Side-chain changes in an antibody Fv against a DUF982 protein

The target is a DUF982 domain-containing protein from Phyllobacterium myrsinacearum, possibly one domain of it: MVVLMMECQYNMVTRGLGCFWASHIMRKLTFESVTVETRQIGTYRSIASVKEAAEFLSDDWPARHGPSYLAAQQICLDALNGERTVGEARKAFIAAAKTVDIFVQDRR

The starting antibody Fv is: VH: EVKLVESGEGLVKPGGSLKLSCAASGFLFKAFAMSWVRQTPEKRLDWVAYINPSGSEIYYADTVKGRFTISRDNARNTLYLQMSSLKSEDTAMYYCTRHGVLTHPNLLRVWGTGTTVTVSS VL: DIVMTQSQKFMSTSVGDRVSVTCKASQNINNELAWYQQKSGQSPKVVIYSASTRSSGVPDRFTGSGSGTDFTLTISNVQSEDLAEYFCHQHYSFPLTFGGGTKLEIK

The two are predicted to dock like this:
């Protein structure tokens, strides 16, 4: 805790990184992979962590930003902050991906 | 569909003041660091100010320090730039920008449509 | 402050050609370099980040290369819609800084 706080403050002074996201750069929070379609039709991406899910939602989401999208962003943020589980974040990401038909589901 | 829409354009005299707003939609605004970037008539891009998601960390370019104040209202999904003691060299198109997250926090990934500030006598 | 220098302000090319835009940083920025495309009347758009990673939706003909201090944006098979001004941007440290821009003209 203290060491992490000191590193955050040091990076802020020397590299200009924001403490909020700088402290989260070191956390992956891995989960069983989720396959989604990308903006390029016929291309797919494997998401295997809360970090990757948050980045995909932020930067690479190929569809509309409805309520499930916003909920997924919130739950991923909460998980990165330790306020929700990795499993909750994975579920929320899948739910968002399903609402816009980019989730690649295995046969059941 | 991330949207950033600036407003508050104006023509002001040197020494005057102006407040810019940026309305954000389509993303969880409170989770993202934001910046103002301006483009001069000569097309030069100058980063102006930064604010982190909570508003607890703020940085300014040396050229505006003491004259400009960046702020945000996370409940209203709005970013602000209060400008005072304006100079002719502050004349530019002002863009609201959203930073990247996690791996690339200083990357200016999303840009608004821009709003014009003109400072002349 | 990290000074970003684009030595060519204007470049002229033809459809189908290959063109390279260069950018030099005044100190090592690792791979924390982005390329922006700005078309007339529009805001800048990130086409490349982390020196070589294409943003989603950017055509394969745009490639970025380099690390440290010397960086290149290469546009192969140039199309008329690539007419724009191109800026480099370092996302390494504050203050965030930009190159002076290179205007690509297509004849």
């Amino acid at each position: 805790m203290v060491v992490l706080m000191m590193e955050c403050q040091y990076n802020m002074v020397t590299r200009g990184l924001g403490c909020f996201w700088a402290s989260h750069i070191m956390r992956k929070l891995t989960f069983e992979s989720v396959t989604v379609e990308t903006r390029q039709i016929g291309t797919y991406r494997s998401i295997a962590s809360v970090k990757e899910a948050a980045e995909f939602l932020s930067d690479d989401w190929p569809a509309r930003h409805g309520p499930s999208y916003l909920a997924a962003q919130q739950i991923c943020l909460d998980a990165l902050n330790g306020e929700r589980t990795v499993g909750e974040a994975r579920k929320a990401f899948i739910a968002a991906a399903k609402t816009v038909d980019i989730f690649v589901q295995d046969r059941r | 569909e991330v949207k950033l829409v600036e407003s508050g354009e104006g023509l002001v005299k040197p020494g005057g003041s102006l407040k810019l707003s940026c309305a954000a939609s389509g993303f969880l605004f409170k989770a993202f660091a934001m910046s103002w970037v301006r483009q001069t008539p000569e097309k030069r891009l100058d980063w102006v100010a930064y604010i982190n998601p909570s508003g607890s960390e703020i940085y300014y370019a040396d050229t505006v320090k003491g004259r400009f104040t960046i702020s945000r209202d996370n409940a209203r999904n709005t970013l602000y730039l209060q400008m005072s003691s304006l100079k002719s060299e502050d004349t530019a198109m002002y863009y609201c920008t959203r930073h990247g997250v996690l791996t690339h926090p200083n990357l200016l990934r999303v840009w608004g449509t821009g709003t014009t500030v003109t400072v002349s006598s | 402050d990290i000074v970003m220098t684009q030595s060519q302000k204007f470049m002229s090319t033809s459809v189908g050609d290959r063109v390279s835009v260069t950018c030099k940083a005044s100190q090592n920025i690792n791979n924390e370099l982005a390329w922006y495309q700005q078309k007339s009347g529009q805001s800048p758009k990130v086409v490349i980040y982390s020196a070589s990673t294409r943003s989603s939706g950017v055509p394969d003909r745009f490639t970025g290369s380099g690390s440290g201090t010397d960086f290149t944006l290469t546009i192969s098979n140039v199309q008329s819609e690539d007419l724009a001004e191109y800026f480099c941007h370092q996302h390494y440290s504050f203050p965030l800084t930009f190159g002076g821009g290179t205007k690509l003209e297509i004849k």

Numbering runs sequentially along each chain. Every structure and outcome here comes from computation, and none from experiment.

The site is largely helical, with adjoining loops. In the starting model, CDR-H1 lies against target S58, Q73 and Q74, while CDR-H3 reaches target W21, K51, E55, S58, D59 and L80. The heavy-chain N-terminus meets target H65, and CDR-L2 meets target R39 and D60. Each mutant is compared with the parent, the best design so far, which stays in place unless a mutant outranks it.

1. What happens with heavy-chain F27D in CDR-H1 and light-chain F94W in CDR-L3? The mutant ranks far lower. In the parent, heavy-chain F27 grazes target Y69, L70 and Q73, and light-chain F94 grazes target G16. The mutant has no reliable pose. Replacing a ring with a charge may disturb CDR-H1, or tryptophan may be too large, but the changes cannot be separated.

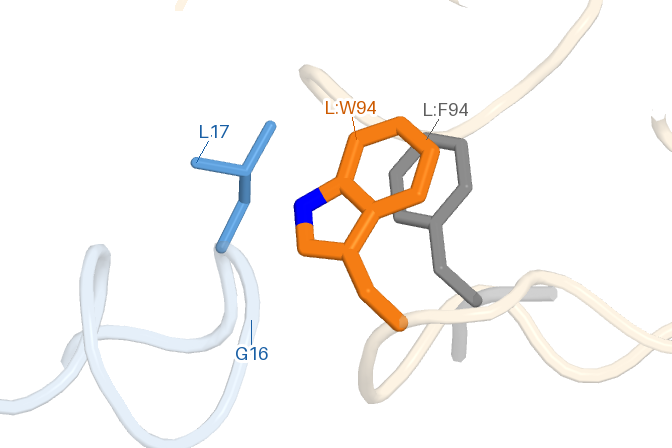
Light-chain F94W near target G16 and L17, with the old side chain gray, the new one orange and target residues blue. Only one of the repeated predictions is pictured each time, with dashes for its possible hydrogen bonds; a bond that most other predictions lack is treated as absent in the text.

2. How do heavy-chain E57H in CDR-H2 and N106Y in CDR-H3 fare? Together they are predicted to diminish binding. The original residues only brush the target, at M12 and at G16 and L17 respectively. The histidine now packs against target Q9 and the tyrosine against target M12, G18 and C19. However, the pose moves and heavy-chain E1 loses its backbone hydrogen bond to target H65, so the added packing may come at the expense of the overall fit.

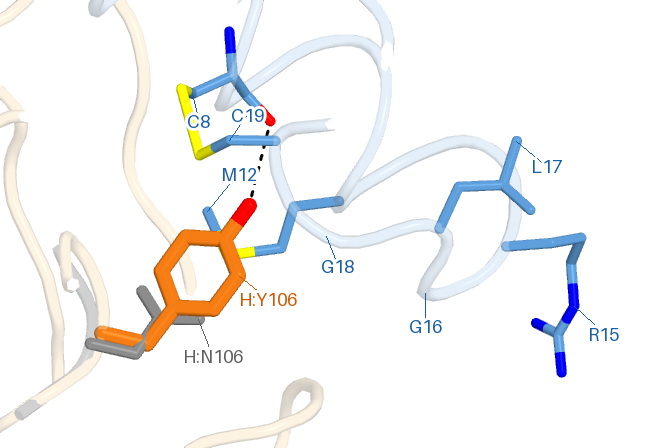
Heavy-chain N106Y with target M12, G16, L17, G18 and C19.

3. What does heavy-chain F32I do in CDR-H1? The predicted effect is strongly negative. The parent's phenylalanine rests against target S58, whereas the mutant cannot be placed with confidence. Isoleucine is also hydrophobic, which suggests that the ring's flat shape or reach matters here.

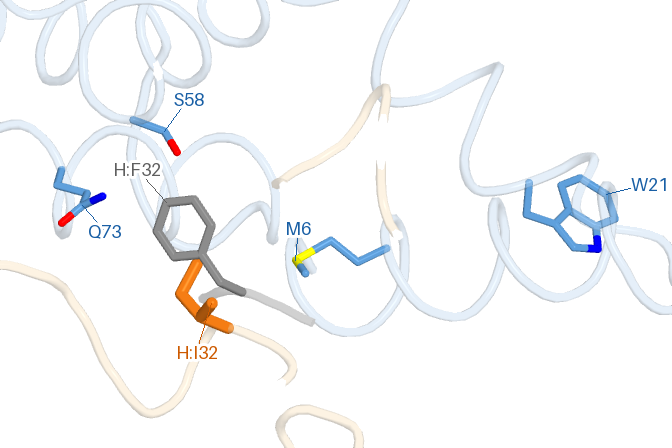
Heavy-chain F32I with target W21, S58 and Q73.

4. Where does heavy-chain L102I, in CDR-H3, rank? It falls far below the parent. The leucine nestles among target W21, K51, E55 and L80, and no dependable pose emerges with its isomer. Isoleucine branches closer to the backbone, which may spoil either this fit or the shape of the loop.

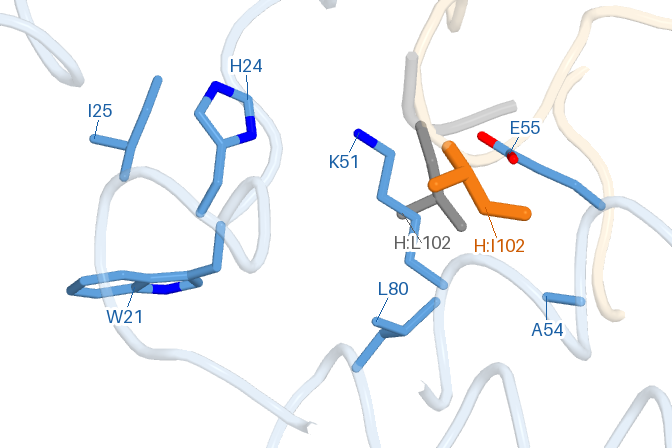
Heavy-chain L102I among target W21, K51, E55 and L80.

5. What follows from heavy-chain R98L at the base of CDR-H3? It is predicted to diminish binding sharply. The arginine hydrogen-bonds to both the side chain and the backbone of target S58. Leucine's side chain can do neither, a likely reason why the mutant finds no convincing pose.

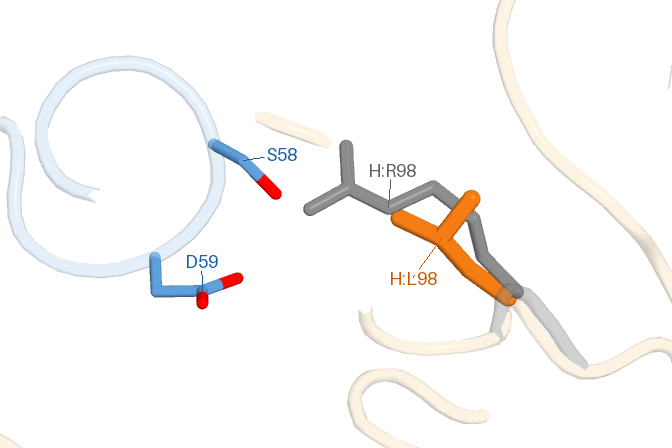
Heavy-chain R98L near target S58 and D59, with the mutant laid onto the parent's pose.

6. What about heavy-chain L28V in CDR-H1 with R109N in CDR-H3? The rank is essentially unchanged, so the parent stays. Valine keeps leucine's backbone hydrogen bond to target Q73 and its packing on target Q73 and Q74. Asparagine gives up arginine's salt bridge and hardly reaches target D59, and heavy-chain T103 loses its hydrogen bonds to target K51 and E55. New contacts may compensate: heavy-chain H104 hydrogen-bonds to target D59, light-chain S56 does so to target R39, and heavy-chain F32 packs against target Q73.

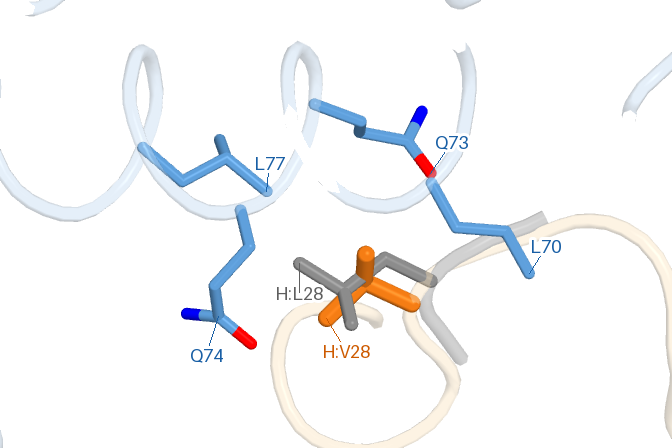
Heavy-chain L28V with target L70, Q73, Q74 and L77.

7. How does heavy-chain L28F compare with the parent? It ranks much lower. Leucine sits against target Q73 and Q74, but with phenylalanine the pose is uncertain. Since valine preserves these contacts, the helix surface here probably accommodates a modest aliphatic group better than a bulky ring.

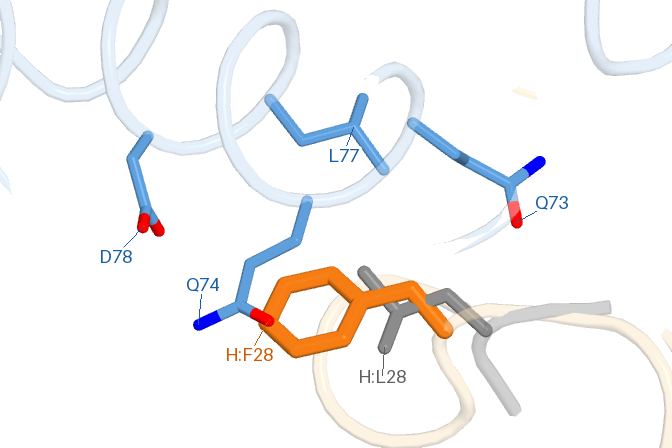
Heavy-chain L28F with target Q73, Q74, L77 and D78.

8. What is the effect of light-chain S56A in CDR-L2? A large drop in binding is predicted. Serine packs against target R39 and hydrogen-bonds to target D60, while the alanine mutant has no trustworthy pose. The change removes only a hydroxyl, so this parent may depend on that polar contact.

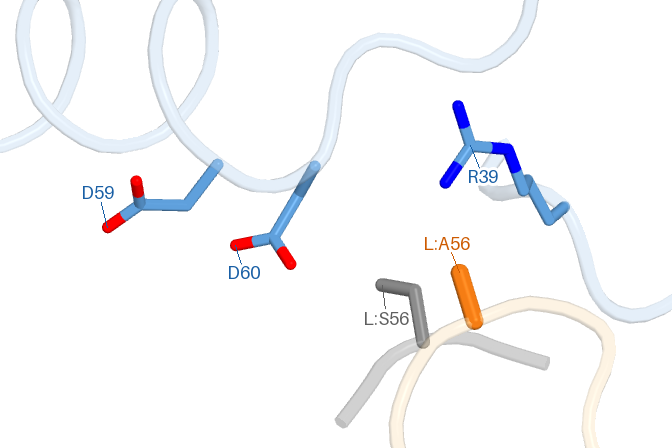
Light-chain S56A beside target R39, D59 and D60.

9. How do heavy-chain G26L in CDR-H1 and P105G in CDR-H3 perform? The mutant ranks lower. The parent's glycine backbone hydrogen-bonds to target H65, while its proline makes no consistent target contact. The mutant's placement is unresolved. Removing a glycine restricts a backbone and removing a proline loosens one, so either loop could be distorted.

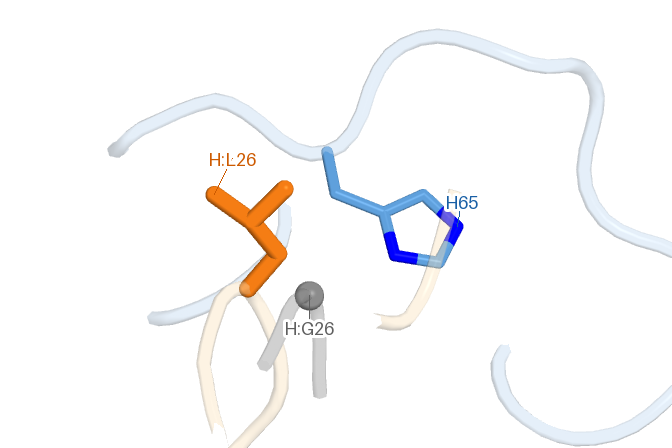
Heavy-chain G26L near target H65.

10. What comes of heavy-chain E57M in CDR-H2 with P105F in CDR-H3? The predicted effect is large and negative, with no reliable pose. In the parent, the glutamate just skims target M12 and the proline has no steady partner, so lost contacts explain little. Both mutants that replace this proline rank lower, hinting at a role in loop shape, but each carries another change.

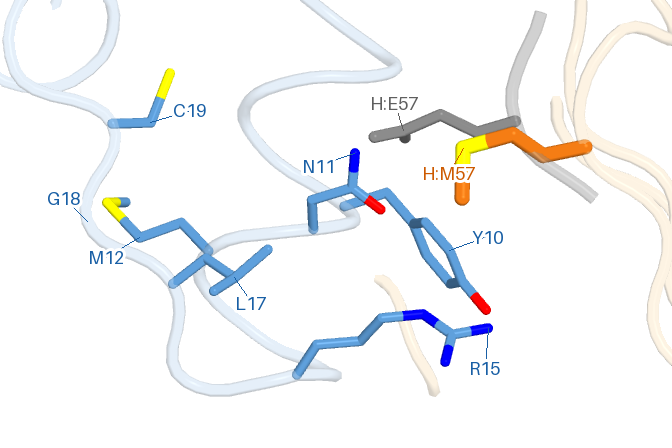
Heavy-chain E57M near target Y10, N11, M12 and R15.

11. What do heavy-chain F32L in CDR-H1 and N106D in CDR-H3 produce? This mutant ranks far lower. It replaces the ring on target S58 and puts a charge where asparagine brushes target G16 and L17, and no clear pose results. That fits the preference for a ring suggested by heavy-chain F32I, although the aspartate may contribute.

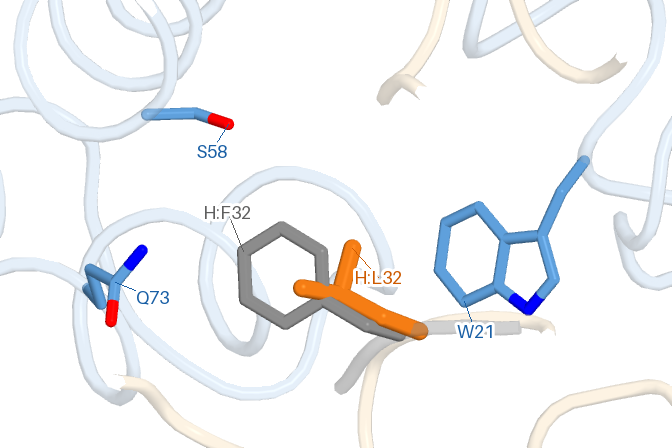
Heavy-chain F32L with target W21, S58 and Q73.

12. How does heavy-chain N52I in CDR-H2 fare? It is predicted to boost binding, and the mutant becomes the parent. Asparagine has no steady target contact, whereas isoleucine packs against target E7, plausibly along the nonpolar stem of that side chain. This appears to outweigh the loss of the backbone hydrogen bond from heavy-chain E1 to target H65.

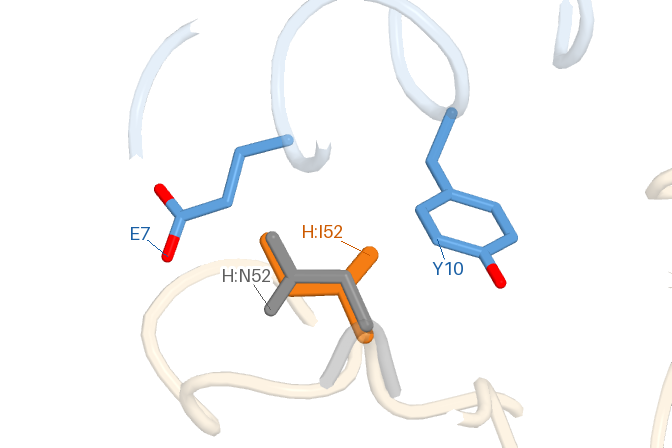
Heavy-chain N52I with target E7 and Y10.

13. What happens with light-chain S56E in CDR-L2 and Y92N in CDR-L3? The predicted effect is negative. In the new parent, the serine only grazes target R39, D59 and D60. Glutamate packs against target R39 and D60 in a shifted pose, but its negative charge lies close to that of the aspartate, a possible penalty. Light-chain position 92 has no consistent target contact before or after.

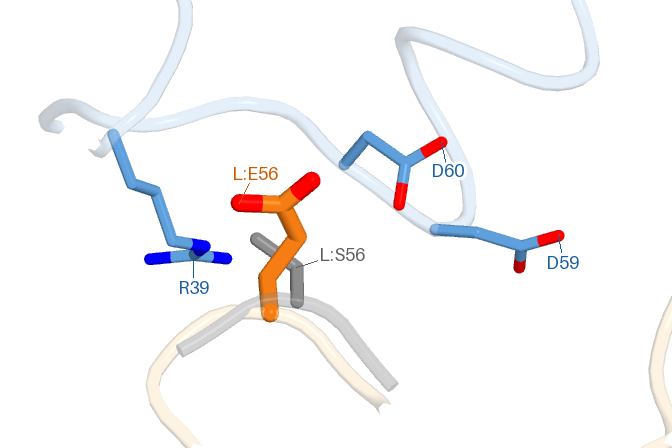
Light-chain S56E beside target R39, D59 and D60.

14. Where do heavy-chain Y50S in CDR-H2 and light-chain S56V rank together? They place lower than the parent. The tyrosine has no stable target contact, and its replacement just reaches target L17. Valine packs against target R39 and D60, which the light-chain serine only skims, and the pose moves. A nonpolar group may suit these charged neighbors poorly, or the missing tyrosine may alter the antibody's own packing.

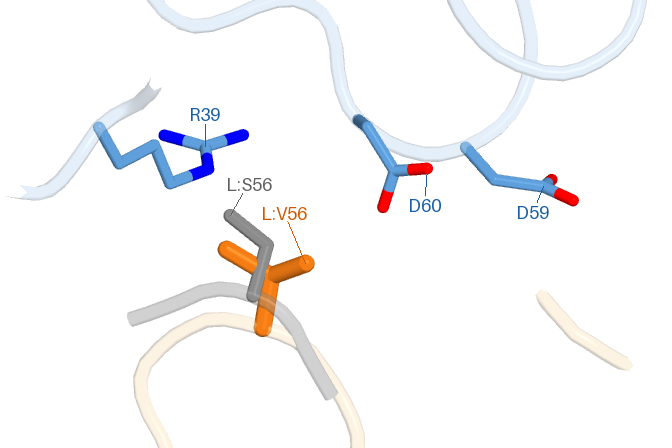
Light-chain S56V beside target R39, D59 and D60.

15. What does light-chain S56E do alone? It is predicted to diminish binding. Serine's glancing contact again gives way to packing on target R39 and D60, with like charges close together. As the pose shifts, heavy-chain A31 gains a backbone hydrogen bond to target W21, heavy-chain P105 packs against target L17, and light-chain E32 forms a salt bridge with target R15. These gains apparently do not offset the repulsion or the repositioning.

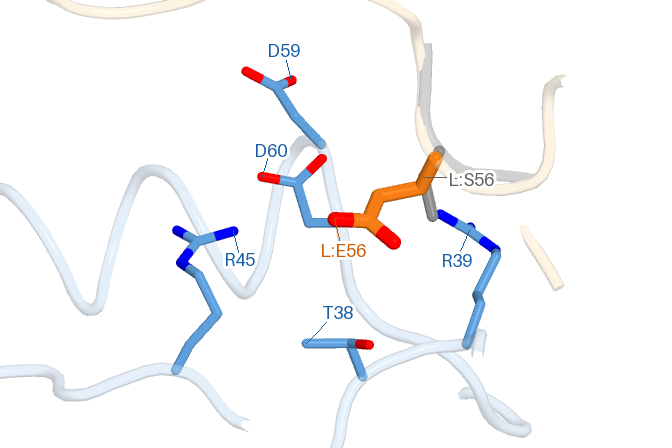
Light-chain S56E with target T38, R39, R45, D59 and D60.

16. How does heavy-chain V101I in CDR-H3 fare alongside light-chain S56E? The pair is predicted to boost binding greatly, and both changes pass into the new parent. Valine only brushes target E55 and S58, whereas isoleucine packs against hydrophobic target L77. The glutamate still lies against target R39 and the like-charged D60. In the shifted pose, heavy-chain G100 gains a backbone hydrogen bond to target Y10, heavy-chain E1 regains its bond to target H65, and heavy-chain F32 packs against target Q73, while heavy-chain K30 loses its hydrogen bond to target Q74. Because the glutamate alone ranks lower, the isoleucine makes the difference, perhaps by reseating CDR-H3. Whether it would do so without the glutamate is untested.

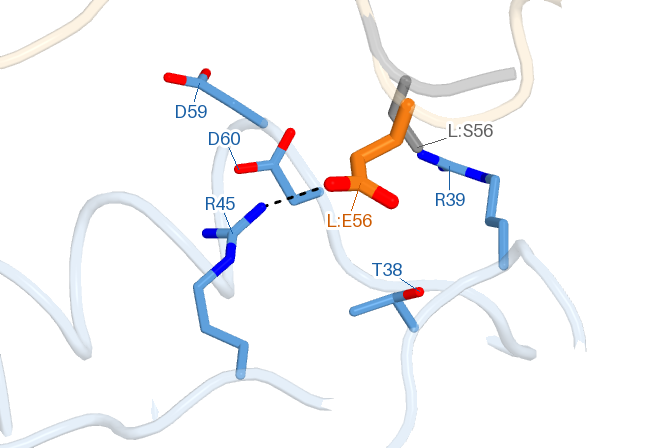
Light-chain S56E near target T38, R39, R45, D59 and D60.

17. What results from heavy-chain A33F in CDR-H1 with I101K in CDR-H3? The mutant ranks far lower. In the parent, alanine packs against target Y10 and isoleucine against target L77, but the mutant has no dependable pose. A ring could crowd the tyrosine, and lysine brings a charge to a hydrophobic contact. Either could account for the drop.

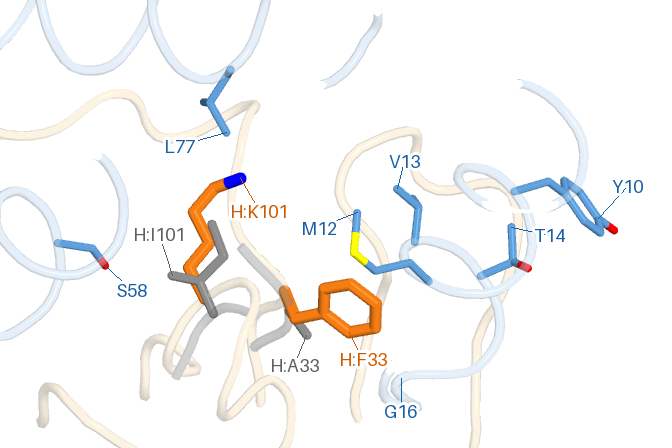
Heavy-chain I101K and A33F with target Y10, M12, S58 and L77.

18. What do heavy-chain F27L in CDR-H1 and G100D in CDR-H3 do? Their predicted effect is strongly negative, and the pose is uncertain. The phenylalanine lightly touches target Y69, L70 and Q73, and the glycine backbone hydrogen-bonds to target Y10. Aspartate may obstruct that close approach. The ring may also support CDR-H1, although it is never changed alone.

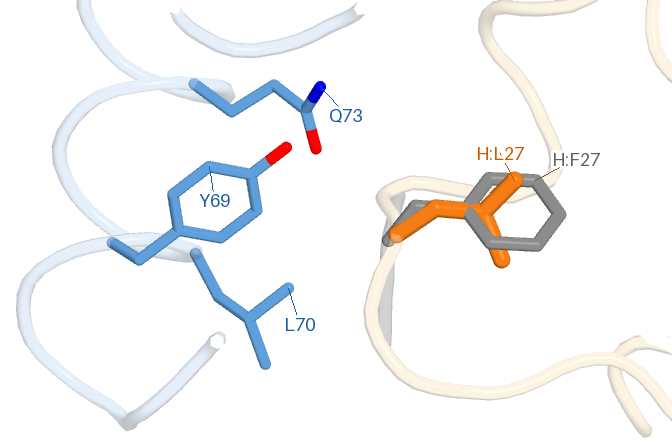
Heavy-chain F27L near target Y69, L70 and Q73.

The best design overall is mutant 16, which carries heavy-chain N52I and V101I and light-chain S56E. It ranks far above the start and has a confidently predicted interface: VH: EVKLVESGEGLVKPGGSLKLSCAASGFLFKAFAMSWVRQTPEKRLDWVAYIIPSGSEIYYADTVKGRFTISRDNARNTLYLQMSSLKSEDTAMYYCTRHGILTHPNLLRVWGTGTTVTVSS VL: DIVMTQSQKFMSTSVGDRVSVTCKASQNINNELAWYQQKSGQSPKVVIYSASTRSEGVPDRFTGSGSGTDFTLTISNVQSEDLAEYFCHQHYSFPLTFGGGTKLEIK

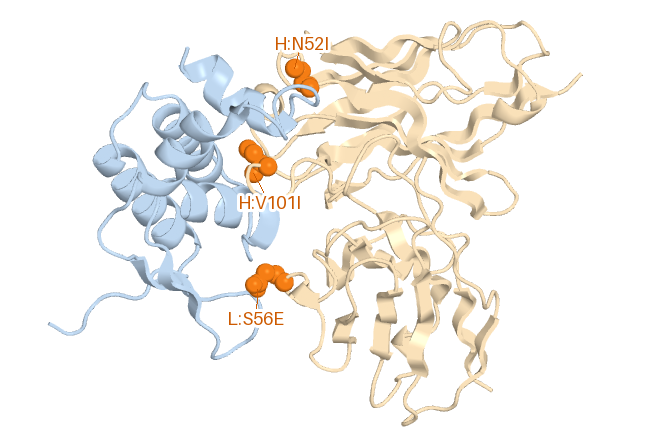
The whole final complex, with the target pale blue, the binder pale orange and side chains that differ from the start as orange spheres.

For this target, the predictions favor an interface carried mainly by the heavy chain, with closely fitted hydrophobic groups. They favor heavy-chain isoleucine at 52 against target E7, isoleucine at 101 against target L77, and leucine at 102, which finally sits among target M26, K51, E55 and L80. Heavy-chain position 32 does best with an aromatic ring against target S58 and Q73, and position 28 with a modest aliphatic side chain against target Q73 and Q74.

Among polar contacts, the models favor keeping heavy-chain R98 on target S58. The best design also links heavy-chain T103 to target K51 and E55, and heavy-chain R109 to target D59, though one mutant loses these links and holds its rank. Small heavy-chain A33 and G100 appear to suit target Y10, on the evidence of paired changes only. Light-chain position 56 appears to suit a polar residue beside target R39 and D60, with glutamate favored only in company with heavy-chain I101.

The predictions argue against a bulky ring at heavy-chain 28, losing the ring at heavy-chain 32, early branching at heavy-chain 102, and removing the arginine at heavy-chain 98. They favor added contacts only when the rest of the interface still fits.